The starting design was a helical minibinder modelled against a bacterial isomerase.

Target sequence: MVIIVFAQTYIDVKMNKQELKKKIKDYINFFEALDVKRLLLLGRYYHRDARFKDPFHDVEGAQNIRDVFEKIYNQTSPKIRYVHYGLSEDGVTALLRWDYMFELKSARQVISGATELTFDKDGLIVSQIDYWDPSEVVYEKVPVLRSLVRMVKRKLRS

Starting binder sequence: SSKKKALQEHIEKAKKAKNFKELLQLIEEIIAEGLVEKADPEIKKMVKILLKLVKKFNDEVEASGTGKMNLFQMMVFHIMKNTFKNIIQLLINQ

Structure prediction before any mutation:
């Protein structure tokens, strides 16, 4: 009697595979269409206490996540295109491969990267980690910085 | 060892820097505190190059009228901040 009640109380409720696929597709559609005007809708996708991490940021809270995206989008018109995604068998995690495109002095730049998303039972993102490397874009435009970085790394190794 | 401790504190300050202006101030502080004065010439050259680059990008951000970095400038800032932390590590190691 008591065991049955506790088992029902402690059953892990998570999205089925179809629900997870729908949330991923909704995410993809939103972020591929994202611009400065749609930033106010960002909070619909994130848990209030969600964590966002990328090479430049490690923030908690949906408002702090919005602030990061607002800073990026207010001065540029970046576009992201999702190439593939994979579902984890855990039913809550996805890995998305993307290309990130922006213009730099009338030349289009592409950064390839990936995002790991973890969802809660309600389909809100609780964790996002963006994996990418900005250095090649920077070094093309600021070659003195490339040289400096190489000097420093070489001396650290000796 | 008080110089080594001061340099370790500057690594922590560098981690918290949010823009080119703050990074510029930190580079100027280690110079003003004499922490670079007796470094080998190659490390002094690294500090001078980084200082010049950070000052250039700070001027660019301030000239924009908003004081806010664009995406490319954020990428540059991240690399320069990491480079500064590594230069501080070179100063600690010598």
């Amino acid at each position: 009697m008591v065991i049955i009640v506790f088992a029902q109380t402690y059953i892990d409720v998570k999205m089925n595979k179809q629900e997870l696929k729908k949330k991923i597709k909704d995410y993809i559609n939103f972020f591929e269409a994202l611009d400065v005007k749609r930033l106010l809708l960002l909070g619909r996708y994130y848990h209030r206490d969600a964590r966002f991490k990328d090479p430049f940021h490690d923030v908690e809270g949906a408002q702090n996540i919005r602030d990061v995206f607002e800073k990026i989008y207010n001065q540029t018109s970046p576009k992201i295109r999702y190439v593939h995604y994979g579902l984890s068998e855990d039913g809550v995690t996805a890995l998305l491969r993307w290309d990130y495109m922006f213009e730099l002095k009338s030349a289009r730049q592409v950064i390839s990267g990936a995002t790991e998303l973890t969802f809660d039972k309600d389909g809100l993102i609780v964790s996002q980690i963006d994996y990418w490397d900005p250095s090649e874009v920077v070094y093309e435009k600021v070659p003195v910085l490339r040289s400096l970085v190489r000097m420093v790394k070489r001396k650290l190794r000796s | 060892s008080s110089k080594k401790k001061a340099l370790q504190e500057h690594i922590e300050k560098a981690k918290k820097a949010k823009n080119f202006k703050e990074l510029l101030q930190l580079i100027e502080e280690i110079i003003a505190e004499g922490l670079v004065e007796k470094a080998d010439p190659e490390i002094k050259k690294m500090v001078k190059i980084l200082l010049k680059l950070v000052k250039k990008f700070n001027d660019e951000v301030e000239a924009s009228g908003t004081g806010k970095m664009n995406l490319f400038q954020m990428m540059v800032f991240h690399i320069m901040k990491n480079t500064f932390k590594n230069i501080i590590q070179l100063l600690i190691n010598q």

Binder helices 3 and 4 lay against a largely hydrophobic surface. Binder M46, I49, L50 and T83 surrounded target L148, while F72, M75 and I79 covered a patch including target F56, F102, W132 and V138. Binder D40 and E42 formed salt bridges with target K155. All structures and effects described here were computed, and none was confirmed experimentally. Mutations refer to the binder, and each design was compared with the baseline, the best design up to that point.

Once E42D+I43T+M69A was in the sequence, predicted affinity was essentially unchanged. The shorter D42 and T43 only grazed target K155, and the salt bridge from position 42 disappeared, suggesting that it was dispensable. A69 lost a faint contact with target Q75.

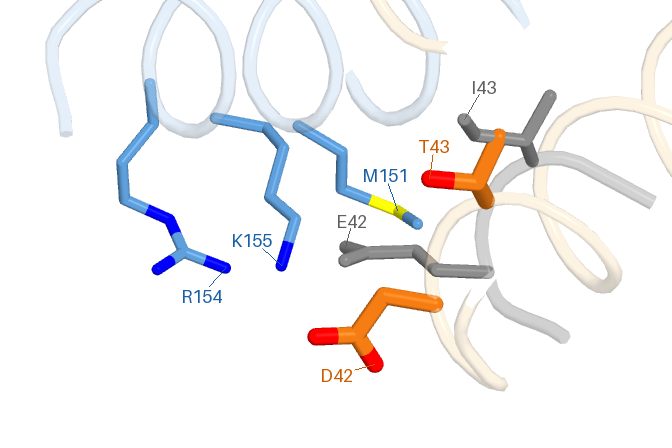
E42D and I43T near target M151, R154 and K155, with old side chains gray, new ones orange and target residues blue. Here and below, any dashes link polar atoms that lie close in one sampled model; a bond that most other predictions lack is treated as absent in the text.

Grafting L53M+F57Y onto the baseline left its predicted grip about the same. M53 kept the leucine's contacts with target V144 and L145 and also reached L148, whereas the more polar Y57 hardly met target V142.

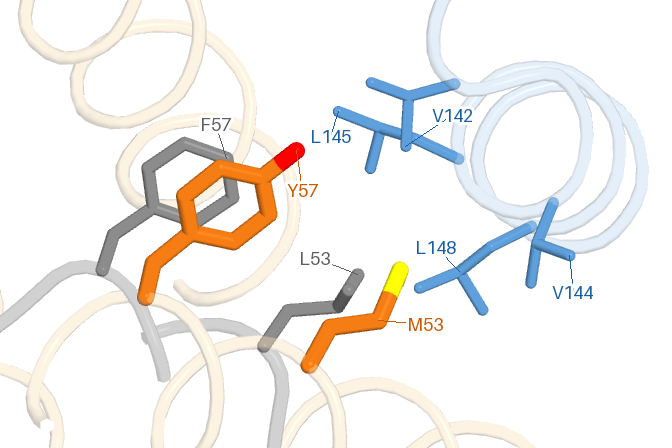
L53M and F57Y beside target V142, V144, L145 and L148.

Here K68W+N86H kept predicted binding steady. In the loop before helix 4, W68 exchanged a marginal contact with target Q75 for packing against K71. On helix 4, H86 added target V152 to its contact with L156. The extra bulk brought no evident benefit.

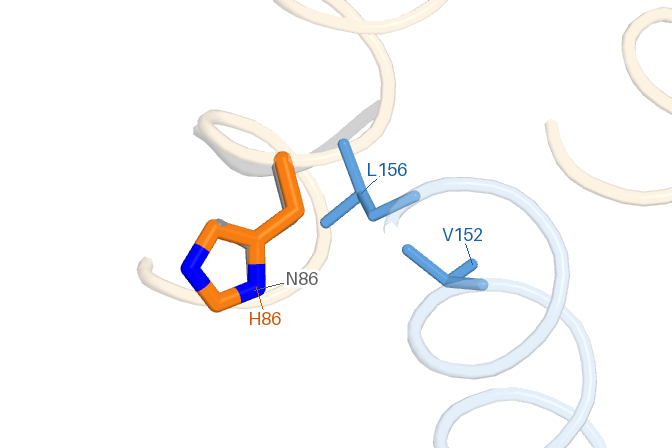
N86H beside target V152 and L156.

With Q8E+N86D in place, computed affinity hardly moved. Position 8, on helix 1, made no lasting target contact in either form. D86 gained target V152 and a salt bridge to K153, but this charge pairing was not enough to advance the design.

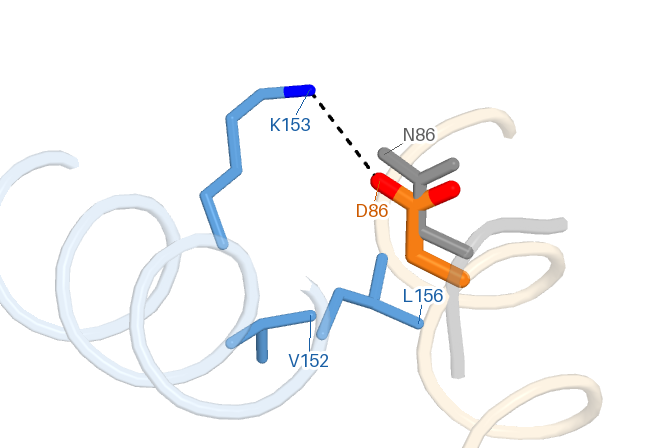
N86D with target V152, K153 and L156.

Adding F57Y+I79L+N86T left the modelled grip much as it was. L79 preserved the isoleucine's contacts and added target P134, as suited a conservative hydrophobic exchange. Y57 again drew back from target V142, and T86 traded target L156 for V152.

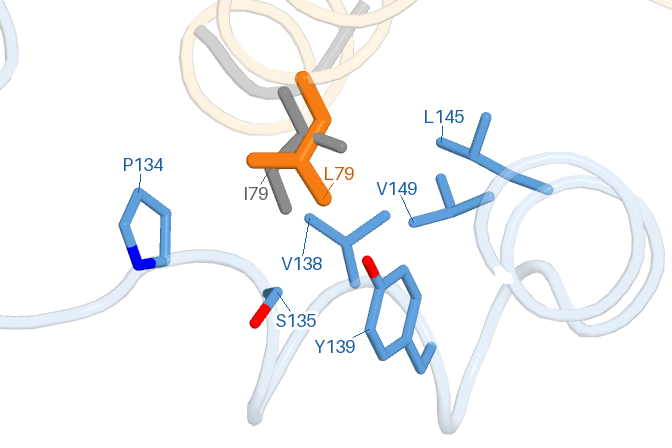
I79L among target P134, S135, V138, Y139 and L145.

L50V+K68E also held predicted binding level. The smaller V50 still reached target L148, although neighboring binder L53 lost target V144. E68 made no stable contact, so reversing this loop charge seemed to matter little.

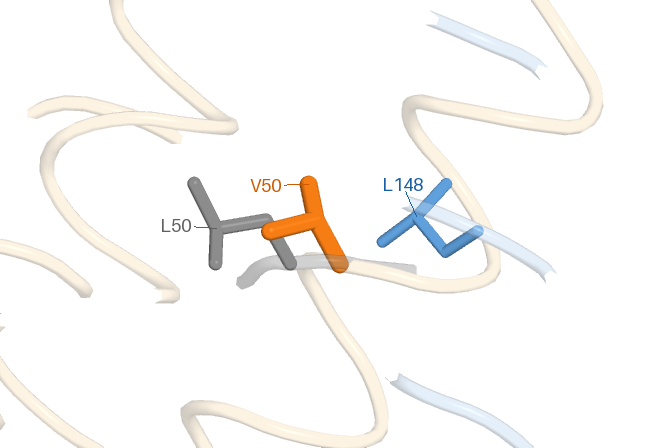
L50V beside target L148.

Once M46F+L71V+T83H was introduced, expected affinity remained similar despite considerable rearrangement. F46 retained target L148 and M151 but lost V152 and K155. V71 left target F102 for I72 and Q75, and H83 left target L148 for V149 and a hydrogen bond to Y139. Gains and losses may have cancelled, and the starting design remained the baseline.

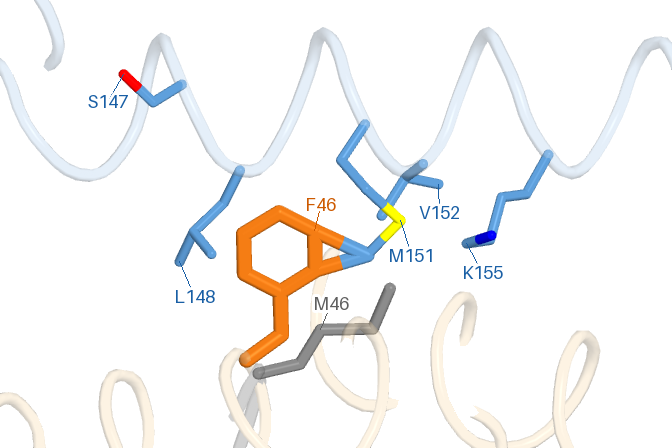
M46F near target L148, M151, V152 and K155.

Grafting L71A+I79F onto the baseline improved its predicted grip. A71 kept target T76 but gave up F102. F79 lost target L145 while reaching F56 and P134, and still met S135, V138 and Y139. A larger hydrophobic side chain plausibly fitted this aromatic-lined site better, although its contribution could not be separated from that of L71A. Both mutations were carried forward.

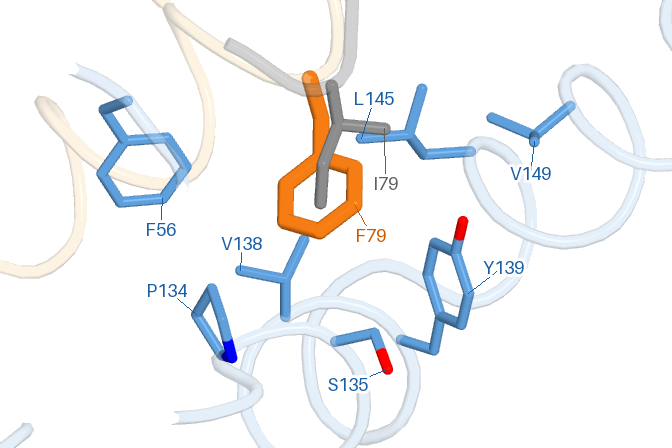
I79F among target F56, P134, S135, V138 and Y139.

Here M46Q+N82K lowered predicted binding, and the pair was discarded. Q46 stayed against target L148, M151 and V152 but lost K155, and binder M75 lost target P134. Position 82 had no persistent contact before or after. These small shifts did not clearly explain the decline.

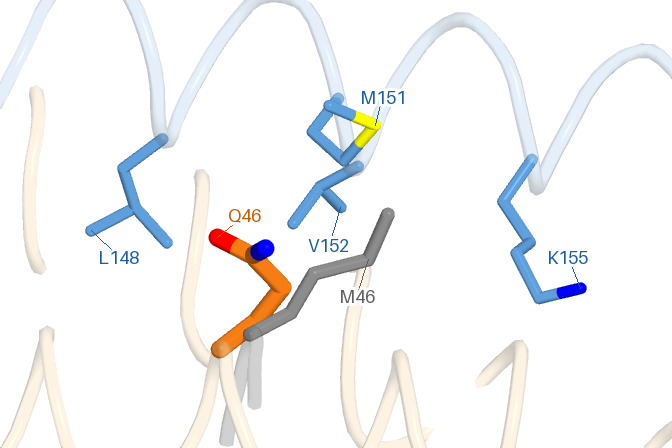
M46Q near target L148, M151, V152 and K155.

With M46P+F79V in the sequence, computed affinity fell, and the baseline was retained. The small V79 regained target L145 but no longer reached F56, P134 or Y139. P46 lost target K155, and proline, lacking a backbone amide hydrogen, may have disturbed helix 3. Either mutation could have been responsible.

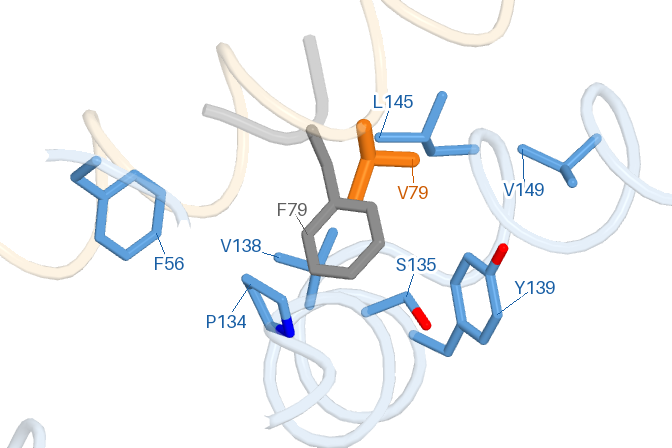
F79V near target F56, P134, S135, V138, Y139 and L145.

Adding M46Q+N86D tightened the modelled grip. Q46 kept target L148 and V152 while releasing M151 and K155. D86 again gained target V152 and the salt bridge to K153, and binder D40 now also packed against target K155. Neither mutation had produced a gain with its earlier partner, so the benefit apparently depended on sequence context. This design became the baseline.

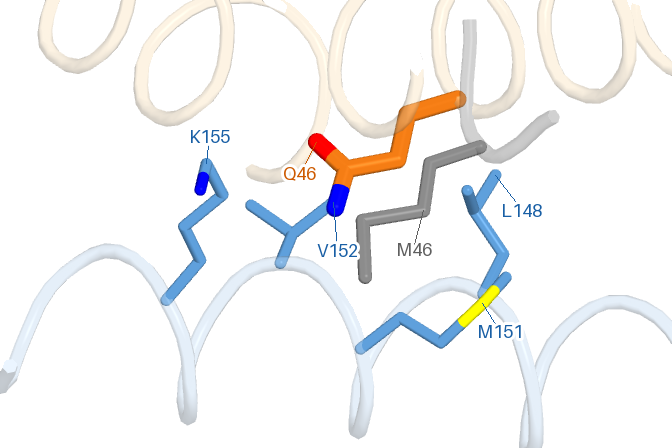
M46Q beside target L148, M151, V152 and K155.

Here D40P+N70Y weakened predicted binding, and neither mutation was kept. P40 lost both the packing and the salt bridge with target K155, while Y70 merely brushed target Q75 and T76. Binder K68 and M69 also lost hydrogen bonds to target N74 and Q75. Removal of the acid or disturbance of the loop before helix 4 could account for the loss.

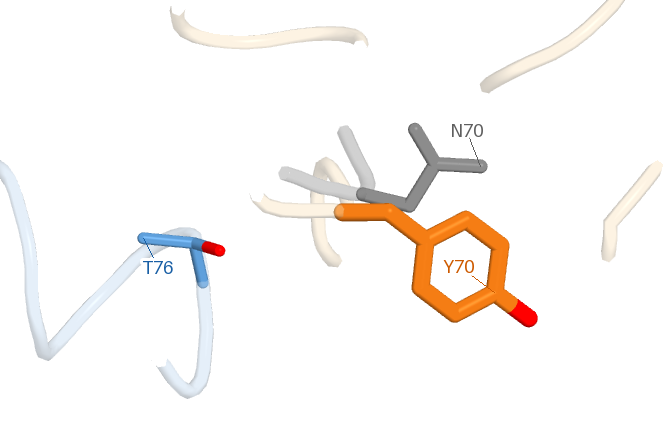
N70Y near target T76.

Once K18D+N70S+N82K was in the sequence, predicted affinity was higher. Loop residue K18 had only skimmed target Q75, whereas D18 packed against target K71 and formed a salt bridge with it. S70 remained marginal at target T76, K82 lost faint contacts with target P55 and F56, and the bridge from binder D86 to target K153 disappeared. Placing an acid beside a target lysine was a plausible source of the gain, though it was not isolated. All three mutations entered the baseline.

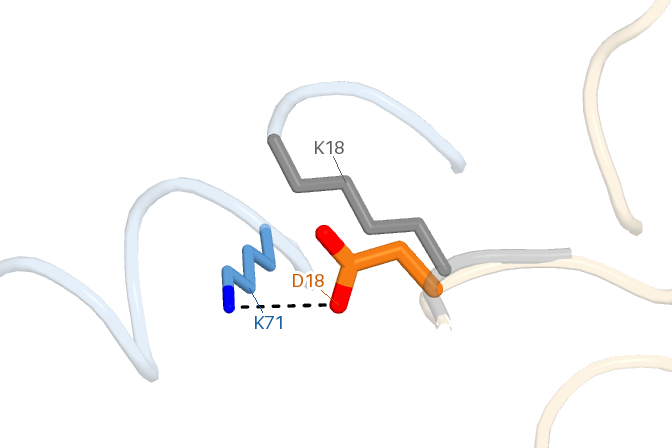
K18D beside target K71.

Grafting Q46F+S70T+M75F onto this baseline made little difference to its predicted grip. F46 recovered target M151 and K155, and T70 stayed peripheral. F75 lost target F56 but retained Y100, F102, I111, W132 and P134, suggesting that this pocket accepted either large hydrophobic residue. The baseline stood.

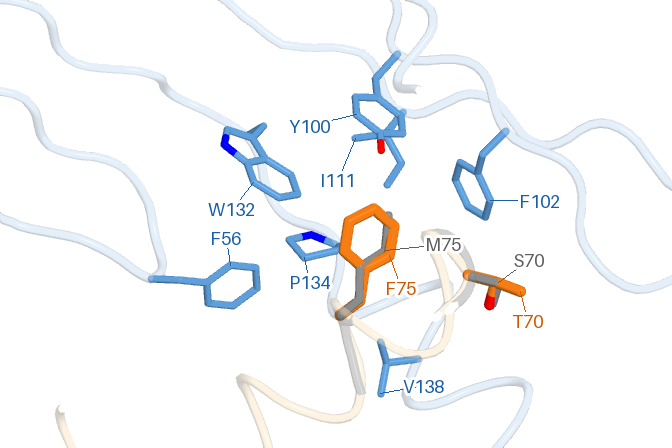
M75F and S70T, with target F56, Y100, F102, I111, W132 and P134.

Here D18E+M74S sharply lowered predicted binding and was discarded. E18 preserved the salt bridge to target K71. On helix 4, however, M74 had packed against target I72 and Q75, whereas S74 barely reached T76, and binder M69 lost its backbone hydrogen bond to target Q75. Loss of the methionine's nonpolar bulk was the likelier cause, although D18E could not be excluded.

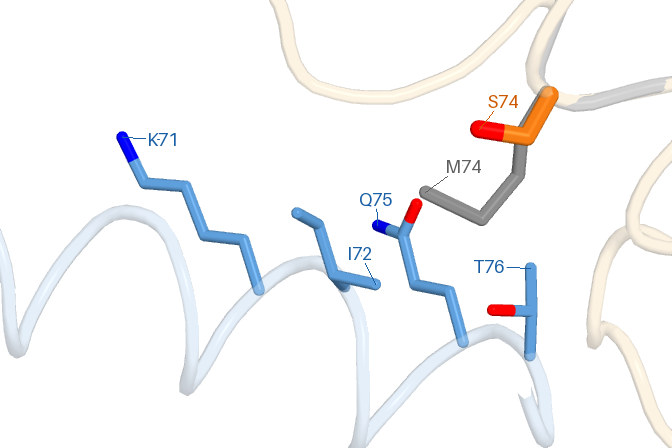
M74S near target K71, I72, Q75 and T76.

With F57A+F79M in place, expected affinity was about the same, and the baseline was unchanged. A57 and binder F72 both lost target V142, at little apparent cost. M79 lost target P134 but still spanned F56, S135, V138 and Y139, suggesting that hydrophobic reach mattered more here than an aromatic ring.

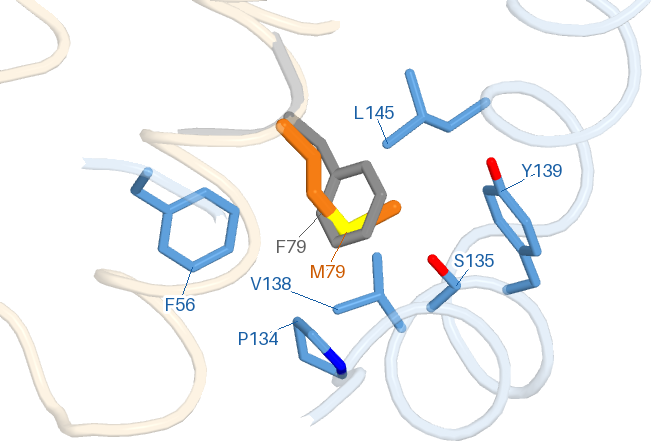
F79M among target F56, P134, S135, V138 and Y139.

Adding F79E+T83V greatly loosened the predicted grip. E79 formed a hydrogen bond to target Y139, but lost F56 and P134 and brought its negative charge close to target D133. V83 extended its packing from target L148 to V149 and V152, while binder D18 lost target K71. Charge repulsion and an acid in a hydrophobic site probably dominated, and the pair was rejected.

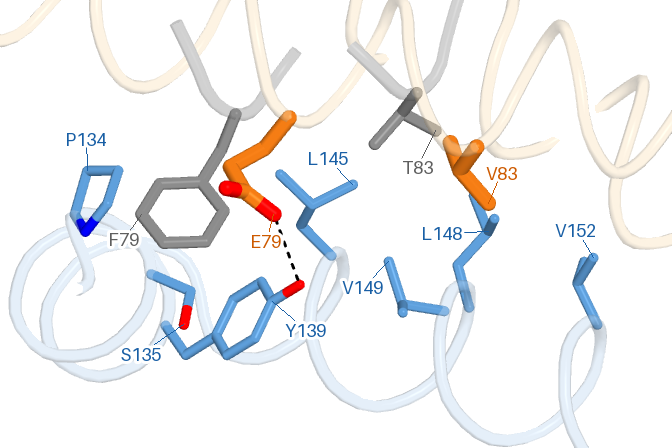
F79E and T83V near target P134, S135, Y139, L148, V149 and V152.

The best design overall carried K18D+M46Q+N70S+L71A+I79F+N82K+N86D. It was predicted to bind far better than the starting design, with a confidently modelled interface.

Final binder sequence: SSKKKALQEHIEKAKKADNFKELLQLIEEIIAEGLVEKADPEIKKQVKILLKLVKKFNDEVEASGTGKMSAFQMMVFHFMKKTFKDIIQLLINQ

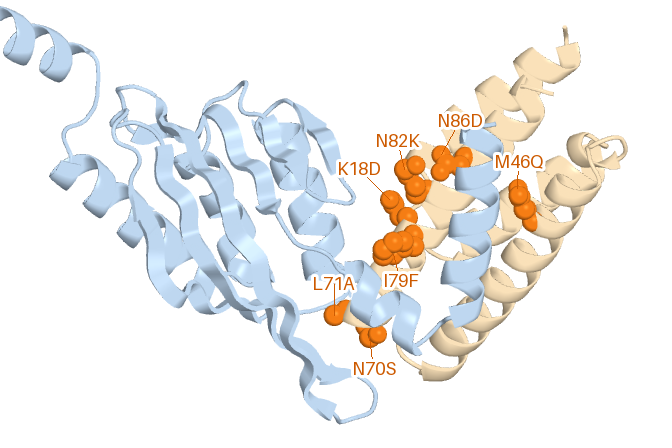
The final complex, with the target pale blue, the binder pale orange and side chains differing from the start as orange spheres.

For this target, the predictions favored large hydrophobic side chains on binder helix 4: phenylalanine or methionine at 79 against target F56, V138 and Y139, either residue at 75 in the pocket around target F102 and W132, and methionine at 74 against target I72 and Q75. Binder F72, I49, L50, L53, I87 and L90 completed the nonpolar face, although only 50 and 53 among these were varied. At the edges, the favored design placed aspartates at 18 and 40, opposite target K71 and K155. Positions 46 and 86 appeared context dependent, while 42, 57 and 68 tolerated substitution. With the caveat that mutations were always tested in combination, the predictions argued against an acid or a small side chain at 79, serine at 74, and proline at 40 or 46.